Scientist: The target is Mlr7069, a protein from Mesorhizobium, or possibly one domain of it. The starting binder is a nanobody, numbered sequentially along its chain.

Target: MHWLLKGGAVEPSVAVLKYRPGASVPRHRHVGLETIVVLEGTQSDENGDYPAGSVILNPVGTEHSVWTKDGCVVLIQWDLPVIILGETK

Starting nanobody: QVQLVESGGGLVQAGGSLRLSCAASGFTSDYLVMHWYRQAPGKEREWVAAIISRGGSTHYADSVKGRFTISRDNAKNTVYLQMNSLKPEDTAVYYCNVQEFEGPYDYESYWGQGTQVTVSA

A model of the two together, with the target as the first chain:
């Protein structure tokens, strides 16, 4: 992960993340706006596959799981951390 | 080292109330999402409620909205779950869970031992 802006109570955070092939995030709920730009590879969720060049907006109240088969690099801007819902361990 | 200690469980009649507590210690960050989960016999563990340490926003599963209230003591990472209008369906082991974030999805997850809540008809 590479930070571009560390946010605070009133400012969003911005970072570039690299996901390894097969990486995933359990089902989670967005409690702040999250914006994702796919820079390389493909990020997937239950709604589809988002290749490089995709811009994804995850508004407050939305939920999904996220994964990448072959890995990806994304720029993420977010207001608040997600609520991880699918913790089984 | 992180420690989470739940308390406040017990046996209560339907329509009654209980207040669960989770005393949390040992975190190095204040970027936390604090949760309650529950697991009924023979079922998967399900999320119940969450409170975000920054800003204090609260979030609930549909099954408990209007009946349960999550809160925290701002000075002491202690999380409460006020459970009102309890139903037999609320019978479960209730677990405190804290997710400590460093990035948007980089987090460590910590679980308490659980406290039993039994709601009799």
């Amino acid at each position: 992960m590479h930070w571009l802006l560390k946010g605070g109570a009133v400012e969003p955070s911005v970072a570039v993340l690299k996901y390894r092939p097969g990486a995933s995030v359990p089902r989670h709920r967005h409690v702040g706006l999250e914006t994702i730009v796919v820079l390389e590879g493909t990020q997937s969720d239950e709604n589809g596959d988002y290749p490089a060049g995709s811009v994804i907006l995850n508004p407050v109240g939305t939920e999904h799981s996220v994964w990448t088969k072959d890995g990806c690099v994304v720029l993420i801007q977010w207001d608040l951390p997600v609520i991880i819902l699918g913790e089984t361990k | 080292q992180v420690q989470l200690v739940e308390s406040g469980g017990g046996l209560v009649q339907a329509g009654g109330s209980l207040r669960l507590s989770c005393a949390a210690s040992g975190f190095t960050s204040d970027y936390l999402v604090m949760h309650w989960y529950r697991q009924a016999p023979g079922k998967e563990r399900e999320w119940v409620a969450a409170i975000i340490s920054r800003g204090g926003s609260t979030h609930y599963a549909d099954s408990v909205k209007g009946r349960f209230t999550i809160s925290r003591d701002n000075a002491k990472n202690t999380v409460y779950l006020q459970m009102n209008s309890l139903k037999p369906e609320d019978t479960a082991v209730y677990y405190c869970n804290v997710q400590e974030f460093e990035g948007p999805y980089d987090y460590e997850s910590y679980w308490g031992q659980g406290t039993q809540v039994t709601v009799s008809a």

Where is the site?

Colleague: It spans target strand residues such as L17, Y19, V25 and W78, the loop residue V31, and a tail running from L80 to K89. All structures here are computed, and each outcome is a model's rating of the interface rather than a measurement.

Scientist: Each trial alters the incumbent, the best binder so far. Which way does affinity move with Y107->M, in CDR3?

Colleague: Downward, in the prediction. Y107 rests against target I84 and E87 and hydrogen-bonds to E87. Methionine lacks both ring and hydroxyl, which may be why the model cannot place this variant reliably. Y107 stays.

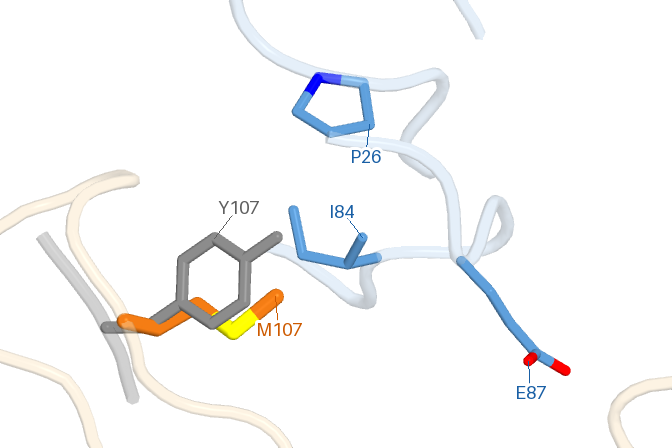
Y107->M near target P26, I84 and E87, with the old side chain gray, the new one orange and target residues blue. Each close-up shows one of several predicted models, with close polar atoms joined by dashes; a bond that most other predictions lack is treated as absent in the text.

Scientist: With E102->Y/Y105->Q, both in CDR3, does the binder become less sticky?

Colleague: No, it is predicted to be far stickier. Y105 lies among target V25, H28, E34, I76 and V82, bonding to E34. The smaller glutamine keeps V25, and its amide hydrogen-bonds to target Y19. Position 102 only grazes the target's N-terminus either way, while framework Y37 gains contact with target E87. Neither swap can be credited alone, and both enter the incumbent.

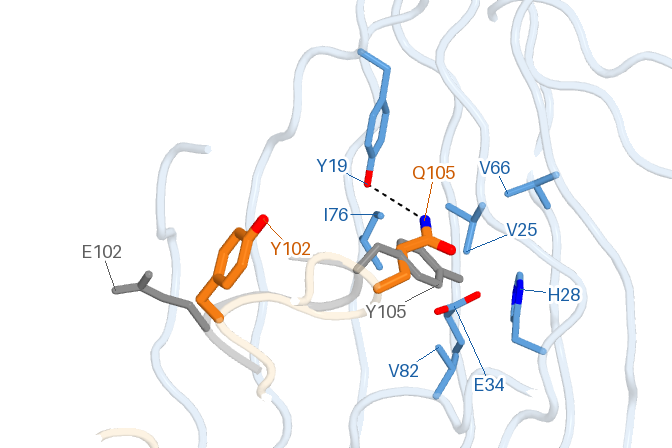
E102->Y/Y105->Q with target Y19, V25, H28, E34, I76 and V82.

Scientist: Where does I52->R/Y107->L land relative to the incumbent?

Colleague: Far below it, with no dependable modelled pose. I52, in CDR2, nestles against target V31 and I83, so arginine brings charge to a greasy spot, while leucine cannot replace Y107's bond to target E87. Either could be responsible, and neither is kept.

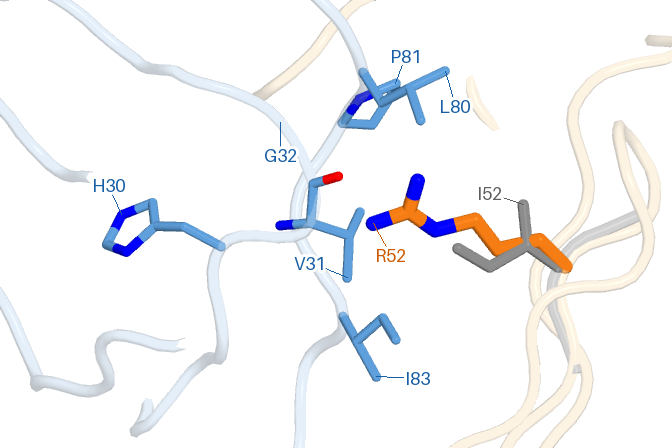
I52->R, laid onto the earlier design's pose, near target V31, L80, P81 and I83.

Scientist: Would Y31->D/D106->S be a step backward?

Colleague: Yes, predicted binding worsens. In CDR1, Y31 leans on target P81, which aspartate hardly reaches. In CDR3, D106 brushes target L17 and Y19, whereas serine makes no lasting contact. The backbone bond between binder P104 and target V82 also goes. The blame cannot be divided, and both are dropped.

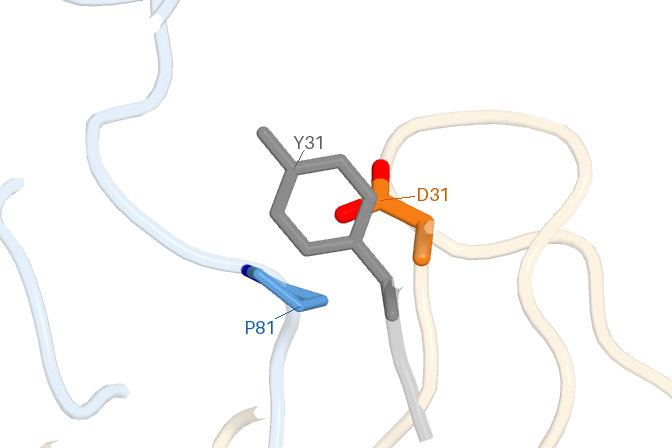
Y31->D beside target P81.

Scientist: Which direction does Y31->W take the affinity?

Colleague: Downward, as modelled. Tryptophan reaches target W78 and L80 as well as P81, but binder Y37 loses target E87 and binder P104 loses its bond to target V82. The larger ring may gain local contact by nudging the rest out of position. Tyrosine stays.

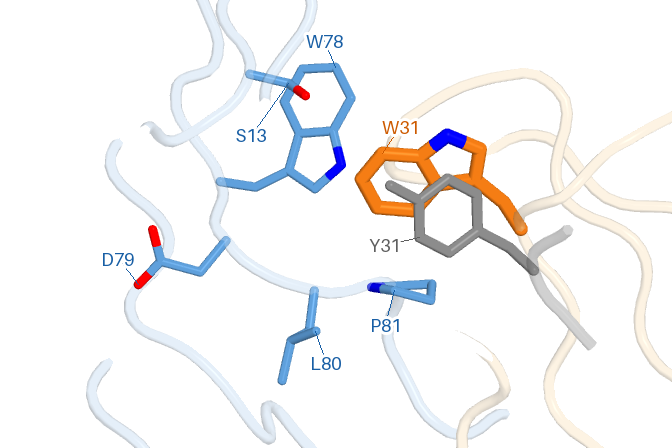
Y31->W near target W78, L80 and P81.

Scientist: Does S29->G, in CDR1, make the binder less sticky?

Colleague: No, stickier by prediction, and it joins the incumbent. Neither residue holds a contact with the target. Elsewhere, binder D106 gains a hydrogen bond to target Y19, while binder S109 loses one to target E87. Glycine might let the loop settle differently, but the contacts give no clear explanation.

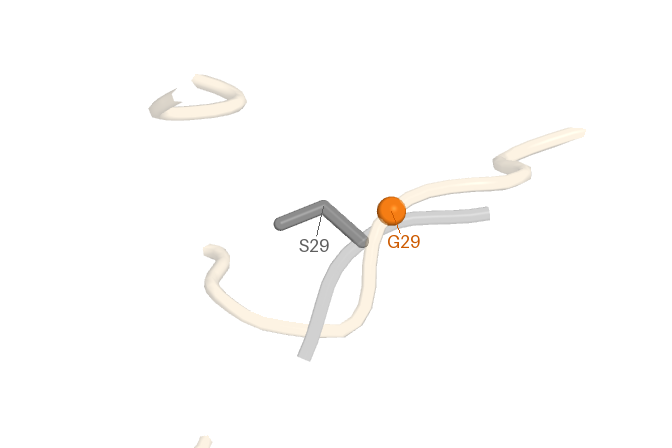
S29->G, with no target residue near enough to draw.

Scientist: Where does I52->R land by itself?

Colleague: Far below the incumbent in predicted binding. Arginine keeps target V31, reaches L80 and bonds to the backbone of P81, but gives up I83. Binder Y31 also loses its contact with target L80. A compact hydrophobic side chain seems worth more here than the new bond, so I52 remains.

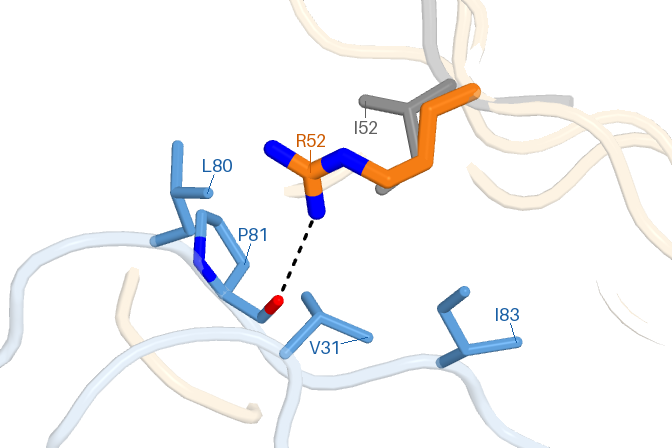
I52->R among target V31, L80, P81 and I83.

Scientist: Would M34->F/Q105->R set the binder back?

Colleague: Yes, computed binding weakens. Position 34, in CDR1, stays off the target either way. R105 keeps target Y19 and V25 and adds a hydrogen bond to Q43. However, binder D106 loses its bond to Y19, and framework R45 its bond to the backbone of target K89. Either swap might cause that, and both are discarded.

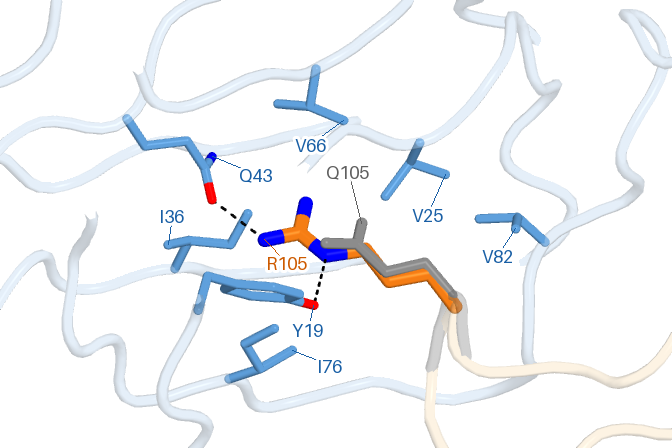
Q105->R near target Y19, V25 and Q43.

Scientist: How does affinity move with Y102->F?

Colleague: The prediction is downward. Both rings merely skim target M1 and W3, yet without the hydroxyl, binder D106 no longer bonds to target Y19. Tyrosine may help shape CDR3, and it is retained.

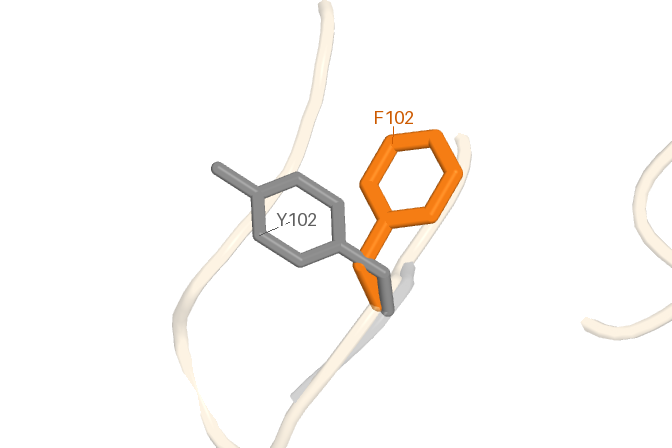
Y102->F, with no target residue within drawing range.

Scientist: Is the Q99->I/F101->L variant less sticky?

Colleague: Yes, it is expected to be much less sticky, and the model finds no trustworthy arrangement. Both positions are in CDR3. Q99 hydrogen-bonds to the backbone of target I84, which isoleucine's side chain cannot do. F101 covers target P81, V82 and I84, and leucine offers less surface. Either loss could matter, and neither swap survives.

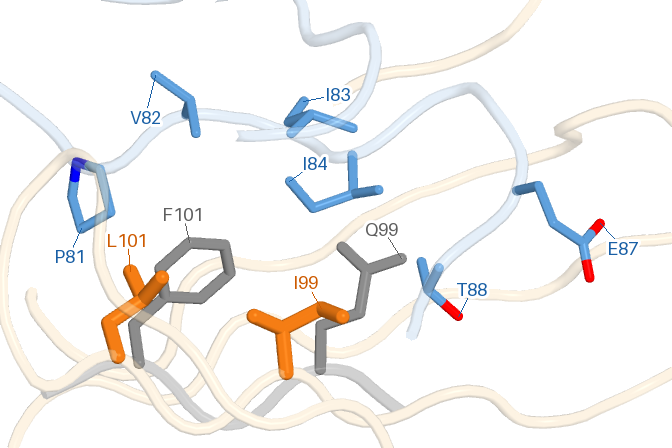
Q99->I/F101->L along target P81, V82, I83 and I84.

Scientist: Where does F101->G fall against the incumbent?

Colleague: Far below, according to the model. Glycine loses the ring's hold on target V82 and I84 and scarcely meets P81. The pose shifts, and binder Y31 comes away from target L80 and P81. The ring appears to seat the binder on the tail, so it stays.

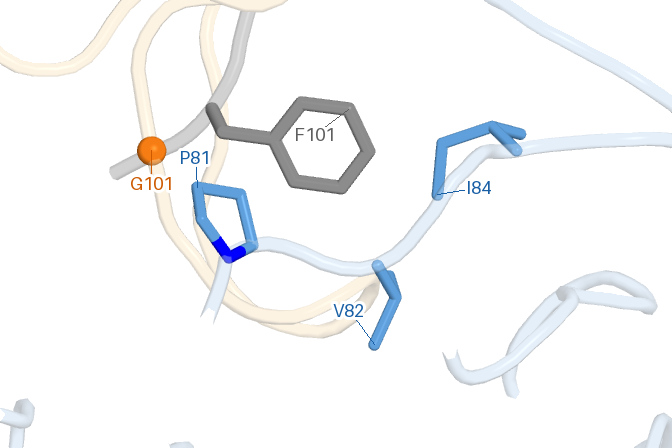
F101->G beside target P81, V82 and I84.

Scientist: Is Y102->R a step backward?

Colleague: Yes, modelled binding worsens. Arginine also just grazes target M1 and W3. Binder Q105 gains a bond to target E34, but the bond from binder D106 to target Y19 disappears, as with phenylalanine. That again suggests an indirect role for Y102, which remains.

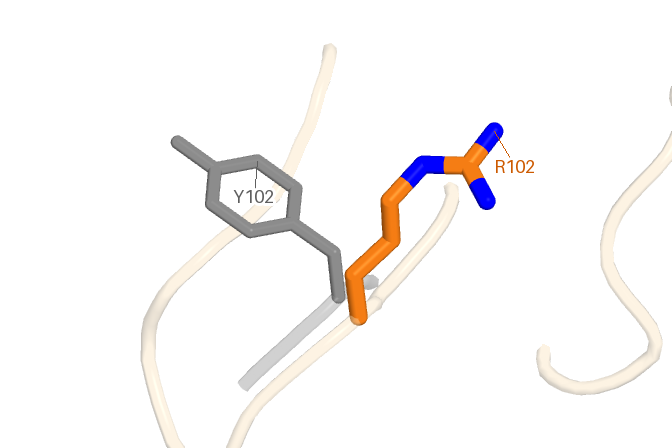
Y102->R, with no target residue close enough to show.

Scientist: Which way does G103->L/D106->S, in CDR3, move the affinity?

Colleague: Sharply downward in the prediction. G103 lightly touches target M1, W78 and P81, whereas leucine presses against M1, W3 and L17. Serine gives up D106's hydrogen bond and contact with target Y19, and binder Y31, V33 and Y37 rearrange their contacts. Crowding at 103, the lost bond or both could explain it. Neither swap is adopted.

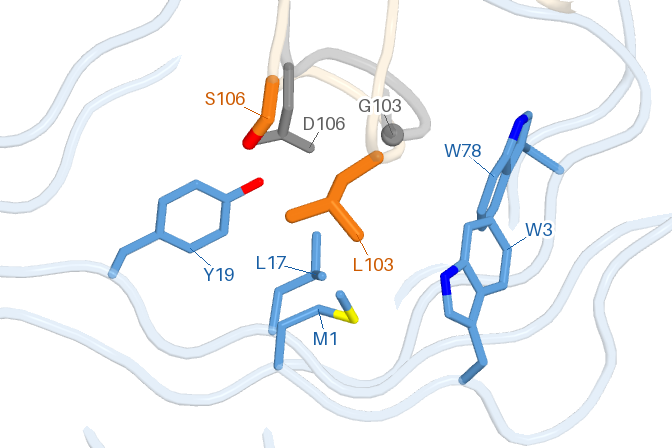
G103->L/D106->S with target M1, W3, L17, Y19 and W78.

Scientist: Does F101->Y leave the binder less sticky?

Colleague: Yes, much less, as computed. Tyrosine hydrogen-bonds to the backbone of target V82 and I84, but loses the ring's packing against I84, and binder R45 lets go of the backbone of target K89. Burying a hydroxyl may cost more than those bonds repay. F101 stays.

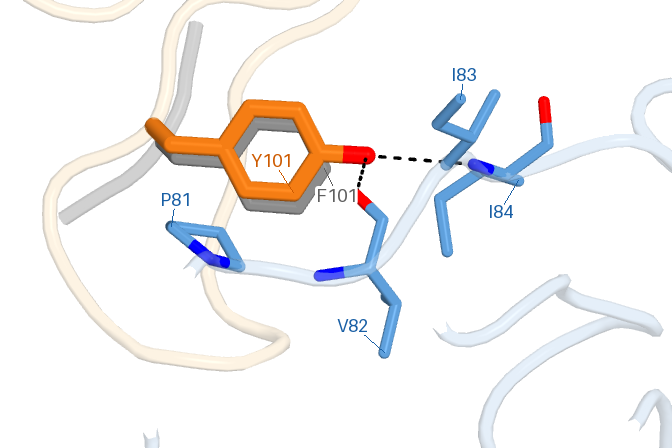
F101->Y against target P81, V82, I83 and I84.

Scientist: Where does Y31->D land on its own?

Colleague: Below the incumbent, by prediction. Y31 spans target L80 and P81, while aspartate holds only P81, although binder R54 picks up L80. A short, charged side chain probably suits this nonpolar surface poorly, and the swap is dropped.

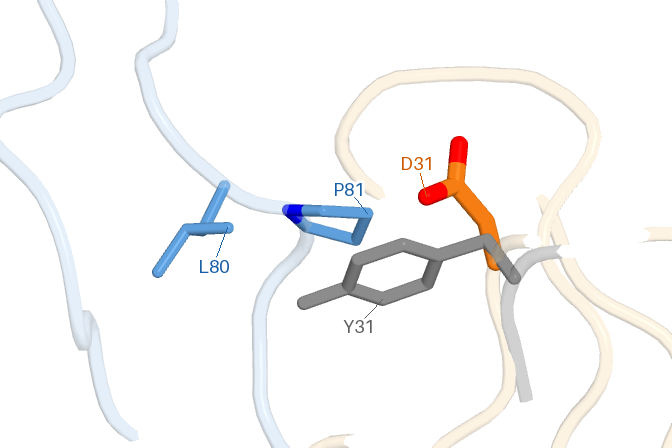
Y31->D next to target L80 and P81.

Scientist: Would Y31->I be a step backward?

Colleague: Yes, a large one in predicted binding. Isoleucine also keeps only target P81, and framework Y37 loses both its packing against target L85 and its bond to that backbone. Given aspartate and tryptophan too, tyrosine's particular size and shape seem to matter more than greasiness. It stays.

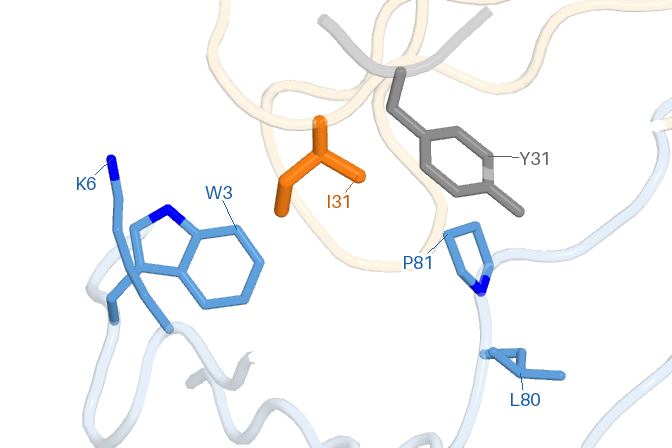
Y31->I near target W3, K6, L80 and P81.

Scientist: Which design is best overall?

Colleague: The one carrying S29->G/E102->Y/Y105->Q. It is predicted to bind far better than the start, with moderate confidence in its interface.

Final nanobody: QVQLVESGGGLVQAGGSLRLSCAASGFTGDYLVMHWYRQAPGKEREWVAAIISRGGSTHYADSVKGRFTISRDNAKNTVYLQMNSLKPEDTAVYYCNVQEFYGPQDYESYWGQGTQVTVSA

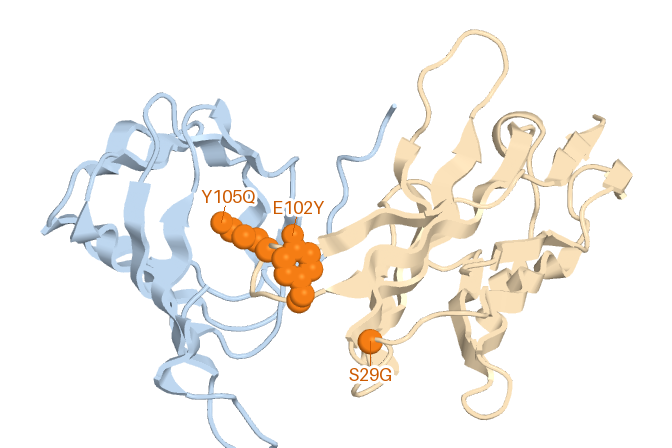
The final complex, with the target pale blue, the binder pale orange and side chains that differ from the start as orange spheres.

Scientist: So what does this target want from a binder?

Colleague: The predictions favor nonpolar cover for its tail, with hydrogen bonds along the tail's backbone. On the binder, that means phenylalanine at 101 over target P81, V82 and I84, tyrosine at 31 against L80 and P81, and isoleucine at 52 against V31 and I83. Binder Y37, R45 and Q99 supply backbone bonds, and Y107 holds target E87, though only Y107 of these is changed alone.

On the target's strands, the favored design sets binder P104 against L17, I76 and W78, with polar Q105 and D106 bonding to Y19. Glycine at 29 and tyrosine at 102 seem to help indirectly.

The predictions discourage charge at 31 or 52, a bulkier or branched residue at 31, and removing the ring or adding a hydroxyl at 101. Extra local contacts are a poor bargain when they disturb the hold on the tail.